Biochemist: A phenylalanine stands out on one strand of our target, a YadA-like family protein from Acinetobacter. How does the starting minibinder meet it?

The target sequence: YTNERVNALNSAFNDYRMETEQRFHKVDERFNRQGAMTAAMMNMSSSAASVKGQNRVGVGAGFQGQEQAVSIGYQRIINDNTSLTIGGAFTKEESSGGVGVGFGW

The starting binder: SNNIVKEFKDLLNDPDISKDWKLLKIAQKNGDLKGVVLALQKIKKKLLKKGSSLGIRIAKTIKKIIKAIKKAPKEDGDEDFDKEVPDDD

The predicted pose of the binder on its target:
């Protein structure tokens, strides 16, 4: 009689706990995918900056936790003191992009 | 589950797209900005035809790259891209 009500309450608590843990794991995965995209863009940008020429294409990969990302980008050296960089990064679910301009003096 | 790095490598090594990557590298080495834009347009169109989720997202980034190239400050001697390199749909 009372045991059935207690068992139903325990089952509801366990279901809630499992659902909450799954939500936290998904958040952790998303954080790791963001870190992977950051690493991929940094490697893409560094690779493009490491080659010669006024028009440069770079590619990169990034990893954080169990997550991966890739990136492609373009850098243009307009002159000795000015550059333009643009790129994108991608995980299995997300895309991110950015633009940068460099100045020297 | 999903290995995005392998999928990216497979796109770059696709025979049709790989030819345009080679054209892009040649144009880059020669300082041929018109050739760079033409190669990027070809890669974008082929990625859209293949229809993969990654390919479509890369193609959108390539579109932004082309727009940025056209809006960038020009040096003396640079030509008007819009007259020599037509826009693509």
């Amino acid at each position: 009689y009372t045991n059935e009500r207690v068992n139903a309450l325990n089952s509801a608590f366990n279901d809630y706990r499992m659902e909450t843990e799954q939500r936290f794991h998904k958040v952790d995965e998303r954080f790791n995918r963001q870190g992977a995209m950051t690493a991929a863009m940094m490697n893409m940008s560094s690779s493009a900056a490491s080659v010669k020429g006024q028009n440069r294409v770079g590619v990169g990969a990034g990893f954080q936790g169990q997550e991966q990302a890739v990136s492609i980008g373009y850098q243009r050296i307009i002159n000795d003191n000015t550059s333009l960089t643009i790129g994108g990064a991608f995980t299995k679910e997300e895309s991110s992009g950015g633009v940068g301009v460099g100045f020297g003096w | 589950s999903n290995n995005i790095v392998k999928e990216f490598k497979d796109l770059l090594n696709d025979p049709d797209i790989s030819k345009d990557w080679k054209l892009l590298k040649i144009a880059q080495k020669n300082g041929d900005l018109k050739g760079v834009v033409l190669a990027l347009q070809k890669i974008k169109k082929k990625l859209l035809k293949k229809g993969s989720s990654l390919g479509i997202r890369i193609a959108k980034t390539i579109k932004k790259i082309i727009k940025a190239i056209k809006k960038a400050p020009k040096e003396d001697g640079d030509e008007d891209f819009d007259k020599e390199v037509p826009d693509d749909d």

Structural biologist: Every structure and outcome here is a computed prediction, with no assay behind it. That ring is target Phe90, and the binder's fourth helix lies against it, while its first two helices cover other strands. Each trial changes binder residues in the best design so far, which we call the template.

Biochemist: The first trial is Glu75 to Leu, in helix 4, where the glutamate grazes target Gln54 and Ile78. Is that likely to harm binding?

Structural biologist: No, it is predicted to be neutral, so the template stays. The leucine rests against target Arg76 and Ile78, and binder Pro73 also reaches that isoleucine. Extra contact at this edge seems to add little.

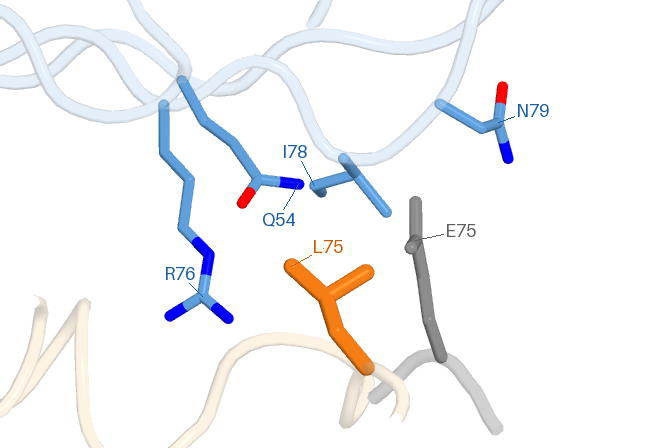
Glu75 to Leu near target Gln54, Arg76 and Ile78, with the old side chain gray, the new one orange and target residues blue. Throughout, dashed lines are the polar contacts of just the one model drawn; the text counts only contacts that most of the models share.

Biochemist: Next are Asn2 to Trp, Arg57 to Val and Asp78 to Asn. The two loop residues skim target Lys92 and Arg76, respectively. Arg57, in helix 4, lies on target Phe90 and hydrogen-bonds to target Ser95 and the backbone of Thr91 and Glu94. Is binding unchanged?

Structural biologist: No, predicted binding goes down, and the binder cannot be placed reliably. Valine cannot supply arginine's hydrogen bonds, a plausible cause, though the other changes may contribute.

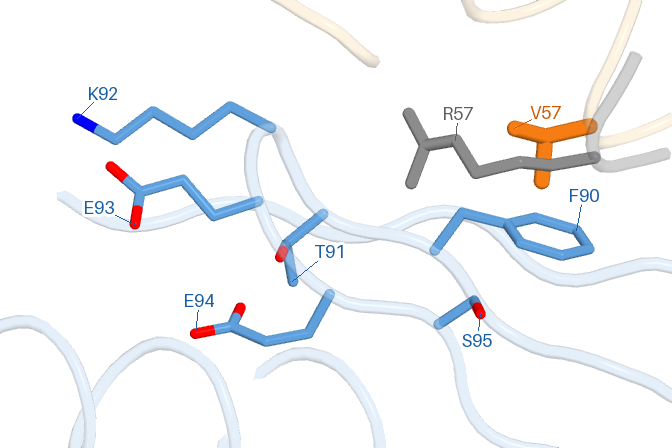
Arg57 to Val beside target Phe90, Thr91, Glu94 and Ser95.

Biochemist: Leu54, in helix 4, also leans on target Phe90. Would Leu54 to Lys outcompete the template?

Structural biologist: No, it is expected to lose badly, and no dependable bound arrangement emerges. The aromatic ring probably needs a nonpolar neighbor here, and lysine's charge would be costly to shield from water.

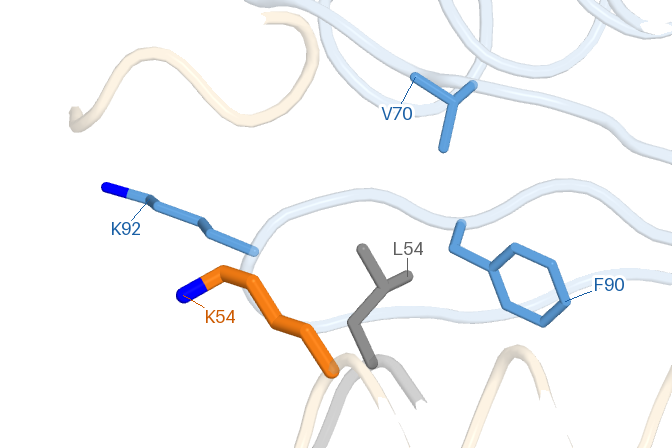
Leu54 to Lys near target Val70, Phe90 and Lys92.

Biochemist: Take Phe8 to Val, Lys64 to Leu and Ala68 to Phe. Phe8, in helix 1, covers target Val59 and Val70. In helix 4, Lys64 brushes target Ile86, and Ala68 brushes target Leu84 and Ile86. Is this likely harmful?

Structural biologist: Yes, modelled binding weakens, and the binder's position is uncertain. Removing the ring may leave a hydrophobic gap, or the bulk at 68 may crowd the interface.

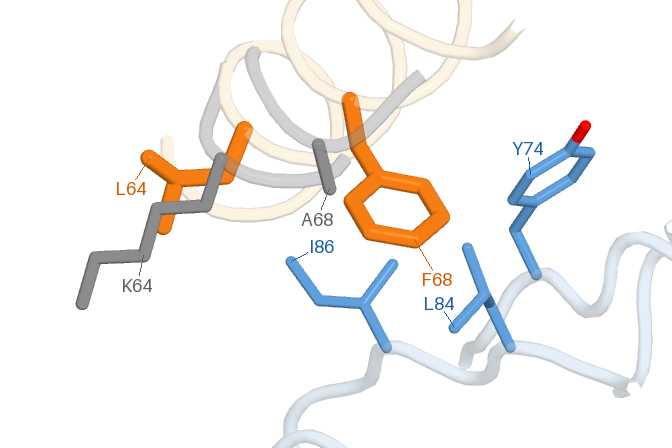
Ala68 to Phe and Lys64 to Leu beside target Tyr74, Leu84 and Ile86.

Biochemist: Now Ile58 to Phe accompanies Lys64 to Leu. Ile58, in helix 4, sits against target Phe90, while Lys64 just reaches target Ile86. Does binding stay the same?

Structural biologist: No, it is predicted to fall, with no trustworthy contacts to inspect. Another ring may not fit beside target Phe90, but Lys64 to Leu could also be responsible.

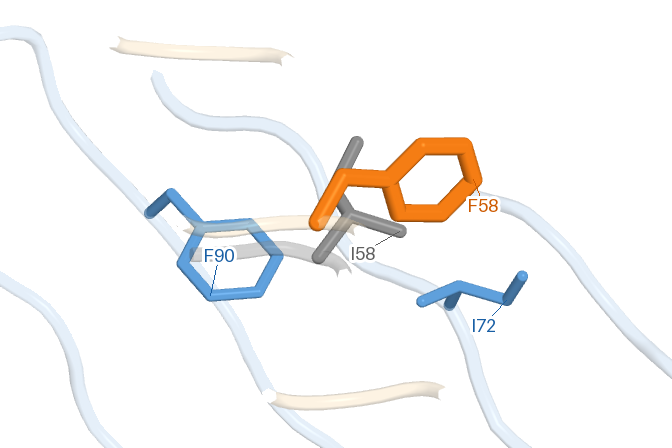
Ile58 to Phe near target Ile72 and Phe90.

Biochemist: What about Arg57 to Tyr, again with Lys64 to Leu? That replaces the arginine spanning target Phe90 and the adjoining loop, and the lysine near target Ile86. Would it beat the template?

Structural biologist: No, it is expected to lose, and its docking is unresolved. Tyrosine could stack on a ring but probably cannot reproduce arginine's hydrogen bonds. Again, the changes cannot be separated.

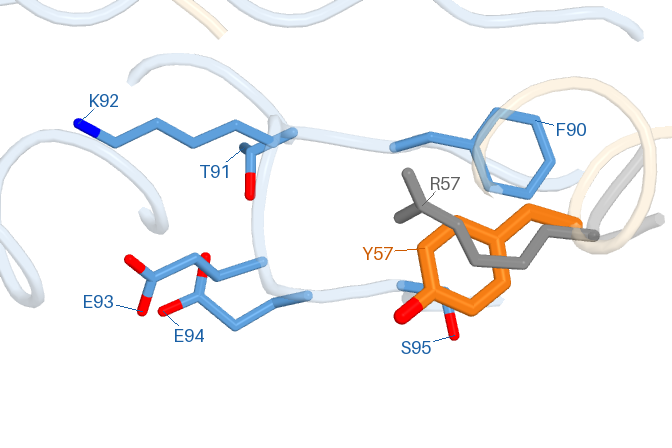
Arg57 to Tyr beside target Phe90, Thr91, Glu94 and Ser95.

Biochemist: Consider Asn2 to Lys, Ile4 to Ala and Val5 to Ala. Asn2 skims target Lys92. In helix 1, Ile4 contacts target Gln68, Ala69, Val70 and Thr91. Val5 contacts target Phe63, Val70 and Gln68, with a backbone hydrogen bond to the last. Is harm likely?

Structural biologist: Yes, severe harm is predicted, with no convincing placement. Alanines are probably too small to fill this patch, although the added lysine may matter too.

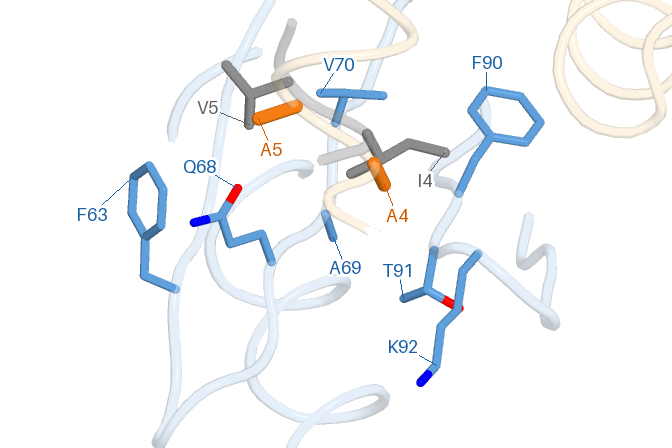
Ile4 to Ala and Val5 to Ala near target Phe63, Gln68, Val70 and Thr91.

Biochemist: Val36, in helix 3, hardly reaches target Asn55. Does Val36 to Met leave binding unchanged?

Structural biologist: No, predicted binding goes up, and this becomes the template. Met36 and binder Leu33 now rest on target Asn55, binder Ala68 meets target Tyr74, and binder Gln28 hydrogen-bonds to the backbone of target Lys52. Binder Trp21 and Gln28 lose their packing against target Val57 and Asn55, respectively. The longer, flexible methionine seems to close a gap and let its neighbors resettle.

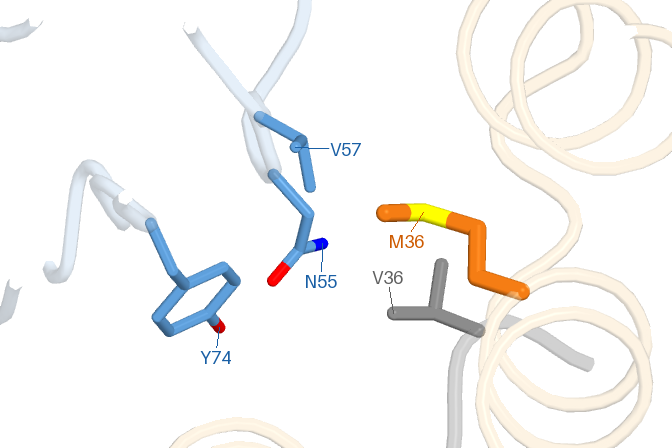
Val36 to Met near target Asn55, Val57 and Tyr74.

Biochemist: Then come Asn2 to Pro and Met36 to Ala. Asn2 lightly touches target Gln68 and Lys92, and Met36 lies on target Asn55. Would this variant outcompete the template?

Structural biologist: No, it is predicted to lose by a wide margin. Neither new residue keeps a lasting contact. Binder Pro73 gains target Ile78, but the hydrogen bonds from binder Ile4 to target Gln68 and binder Gln28 to target Lys52 vanish, and binder Ala68 leaves target Tyr74. That fits a need for length at 36, though proline may share the blame.

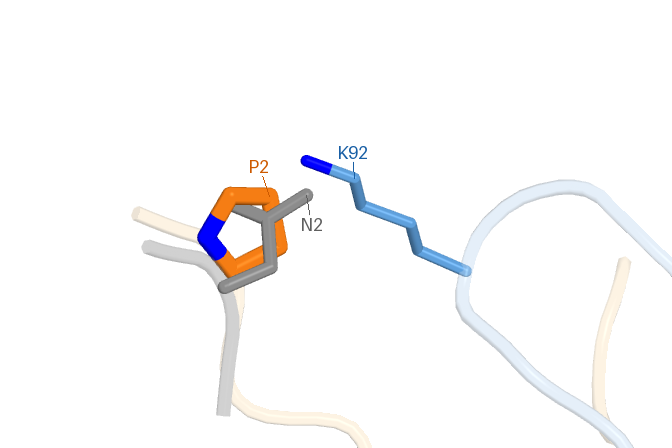
Asn2 to Pro near target Lys92.

Biochemist: Ile65, in helix 4, lies over target Gly73 and Tyr74. Is Ile65 to Val likely to be harmful?

Structural biologist: Yes, the predicted loss is large. Valine keeps only target Tyr74. Those same Ile4 and Gln28 hydrogen bonds disappear, and binder Leu24 leaves target Val57. Glycine offers no side chain, so the binder probably needs isoleucine's extra carbon to reach the strand.

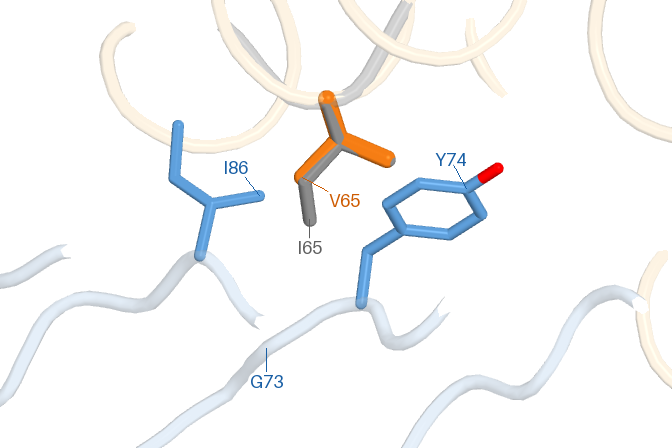
Ile65 to Val beside target Gly73, Tyr74 and Ile86.

Biochemist: Ile4 to Gln and Val5 to Phe replace the pair that covers the target's Phe63, Val70 and Thr91 patch and makes backbone hydrogen bonds to its Gln68. Is binding unchanged?

Structural biologist: No, computed binding drops sharply, and the complex has no well-defined arrangement. This patch may prefer compact, branched hydrophobic residues to either a polar amide or a bulky ring.

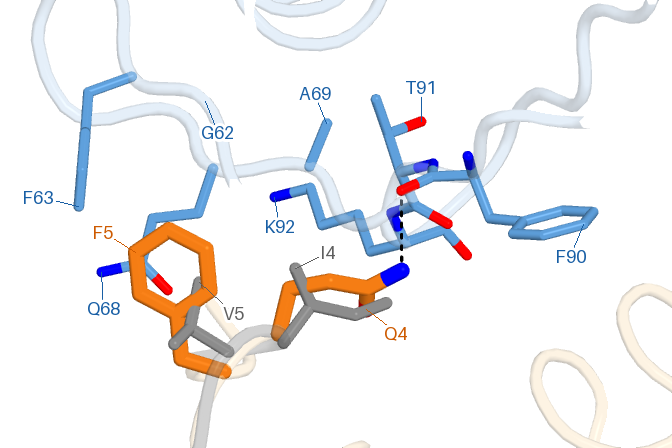
Ile4 to Gln and Val5 to Phe near target Phe63, Gln68, Ala69 and Thr91.

Biochemist: Next are Phe8 to Tyr, Leu33 to Tyr and Glu75 to Tyr. Phe8 covers target Val59 and Val70, Leu33 in helix 3 meets target Asn55, and Glu75 grazes target Gln54. Would this beat the template?

Structural biologist: No, it is expected to lose. Tyr8 keeps both valines and hydrogen-bonds to the backbone of target Ser71. Tyr33 comes away, Tyr75 only skims target Arg76, and binder Gln28 releases target Lys52. The lost contacts may outweigh the new bond.

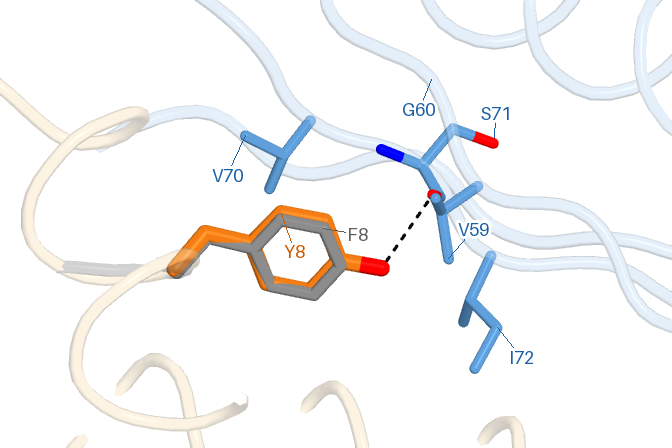
Phe8 to Tyr beside target Val59, Val70 and Ser71.

Biochemist: Ala72, in helix 4, touches target Arg76. Is Ala72 to Glu likely to hurt?

Structural biologist: No, the prediction is about neutral, and the template stays. Despite its opposite charge, glutamate forms no persistent contact with the arginine, perhaps because it remains in water.

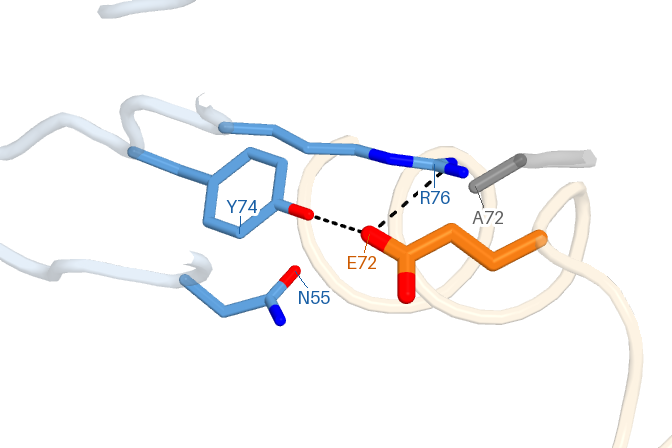
Ala72 to Glu near target Asn55, Tyr74 and Arg76.

Biochemist: Gln28, in helix 2, bonds to the backbone of target Lys52, and Leu54 leans on target Phe90. Do Gln28 to Asp and Leu54 to Val leave binding unchanged?

Structural biologist: No, predicted binding falls steeply, and where the binder sits is unclear. Both side chains become shorter, so either may fail to reach its partner. Aspartate also lacks glutamine's hydrogen-bond donor.

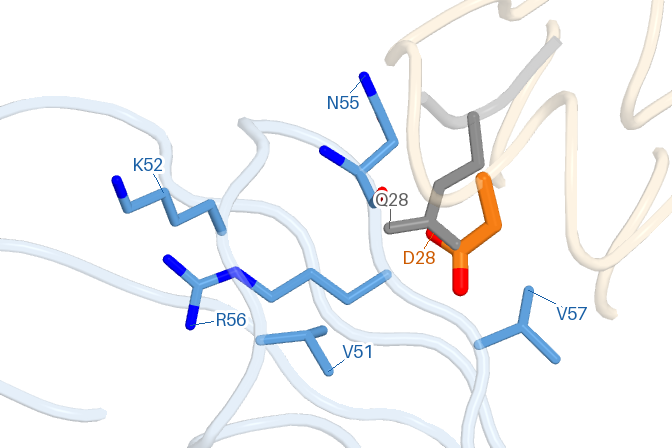
Gln28 to Asp near target Lys52, Asn55, Arg56 and Val57.

Biochemist: Leu33 rests on target Asn55, and Pro73, in helix 4, brushes target Arg76. Would Leu33 to Thr with Pro73 to Ala outcompete the template?

Structural biologist: Yes, it is predicted to, and both changes carry forward. Thr33 hydrogen-bonds to target Asn55. Ala73 has no regular partner, but binder Asp76 gains a salt bridge with target Arg76, while binder Gln28 loses its bond to target Lys52. Threonine may suit the polar amide, and removing proline may relax the helix; neither is isolated.

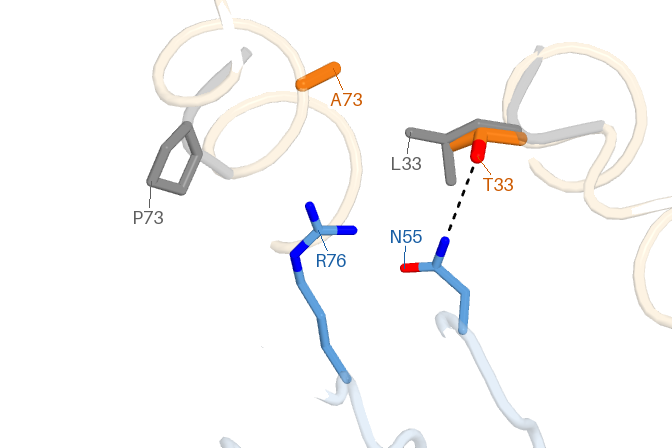
Leu33 to Thr and Pro73 to Ala beside target Asn55 and Arg76.

Biochemist: In helix 4, Thr61 now contacts target Ile72, and Ala72 contacts target Arg76. Are Thr61 to Ile and Ala72 to Ser likely harmful together?

Structural biologist: Yes, modelled binding is far worse. Ile61 meets target Gly87, Gly88 and Phe90 instead, and Ser72 adds a hydrogen bond to target Arg76. However, binder Ile65 loses target Ile86, and binder Ala68 loses target Tyr74. Extra bulk at 61 may shift the helix.

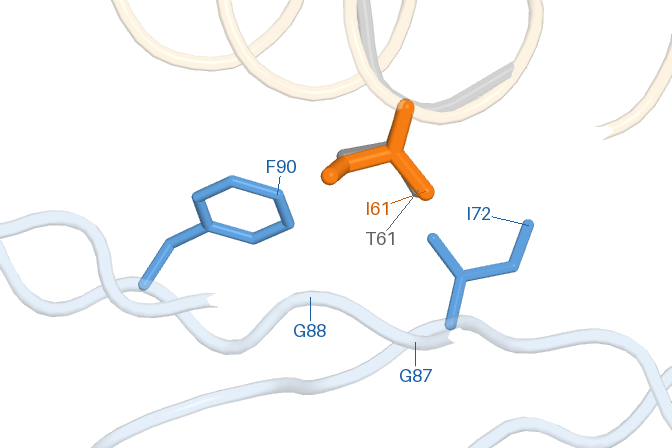
Thr61 to Ile near target Ile72, Gly87, Gly88 and Phe90.

Biochemist: Now take Gln28 to Ser, Arg57 to Lys and Ile58 to Val. Gln28 touches target Arg56 and bonds to the backbone of target Val57. The others lie on target Phe90, with Arg57 also bonding to target Thr91, Glu94 and Ser95. Does binding hold steady?

Structural biologist: No, it is predicted to decline. Ser28 bonds to the backbone of target Asn55 instead. Lys57 and Val58 stay on target Phe90, but lysine retains only the bond to target Thr91. Losing arginine's broader network is a plausible cause, as is shortening residue 28.

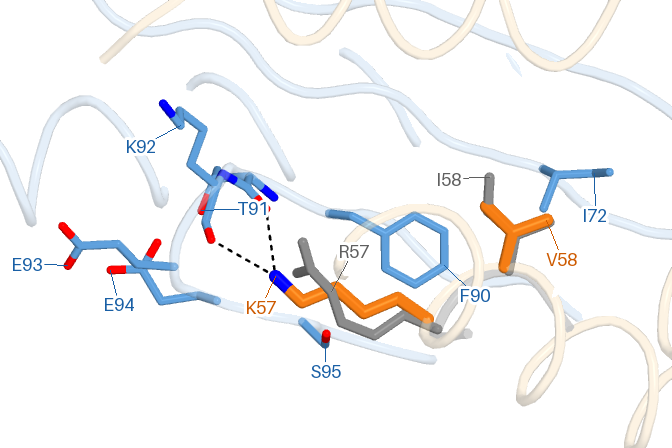
Arg57 to Lys and Ile58 to Val beside target Phe90, Thr91, Glu94 and Ser95.

Biochemist: Ser18 to Ala and Ile43 to Val, in helices 2 and 3, replace residues with no sustained target contact. They come with Ile58 to Val, against target Phe90. Would this outcompete the template?

Structural biologist: Yes, it is expected to, and it becomes the template. Ala18 and Val43 stay off the interface, and Val58 keeps target Phe90. Binder Ile62 gains target Ile72, while binder Ile4 loses target Val70. These contacts do not clearly explain the gain, and no single change earns the credit.

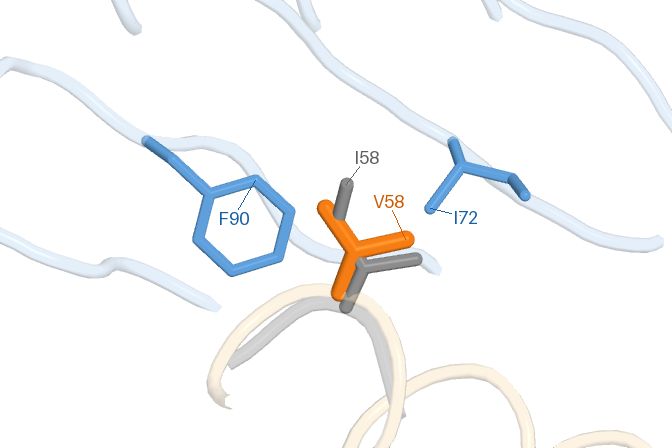
Ile58 to Val near target Ile72 and Phe90.

Biochemist: Which design is best overall?

Structural biologist: That one, which is predicted to bind far better than the start, with a confidently modelled interface. It carries Ser18 to Ala, Leu33 to Thr, Val36 to Met, Ile43 to Val, Ile58 to Val and Pro73 to Ala.

Its sequence: SNNIVKEFKDLLNDPDIAKDWKLLKIAQKNGDTKGMVLALQKVKKKLLKKGSSLGIRVAKTIKKIIKAIKKAAKEDGDEDFDKEVPDDD

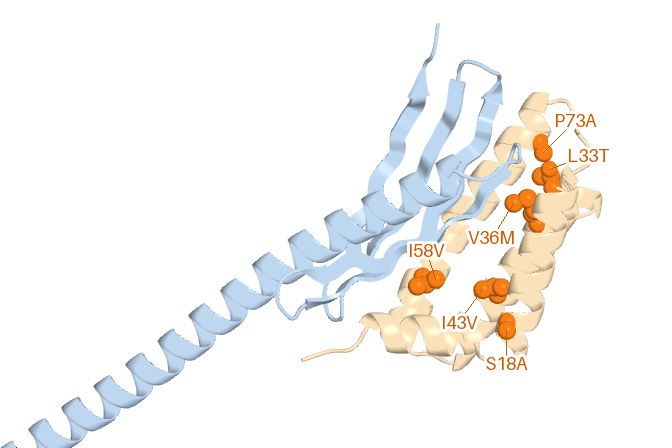
The final complex, with the target pale blue, the binder pale orange and side chains that differ from the start as orange spheres.

Biochemist: So what does this target want from a binder?

Structural biologist: The predictions favor closely fitted hydrophobic side chains across its strands. The clearest evidence, from single changes, supports nonpolar Leu54 on target Phe90, the full reach of Ile65 over target Gly73 and Tyr74, and a long Met36 against target Asn55.

Grouped changes suggest keeping branched Ile4 and Val5 around target Gln68, aromatic Phe8 over the target's valines, a compact aliphatic residue at 58 and a small Thr61. Among polar residues, they favor Arg57 for hydrogen bonds around the loop beyond target Phe90, Gln28 and Thr33 near target Arg56 and Asn55, and Asp76 within reach of target Arg76.

The predictions argue against a charge at 54, shortening 65 and, less certainly, adding bulk at 5, 58 or 61. Extra contacts at the rim seem to offer little, and new ones are best avoided if they displace existing packing.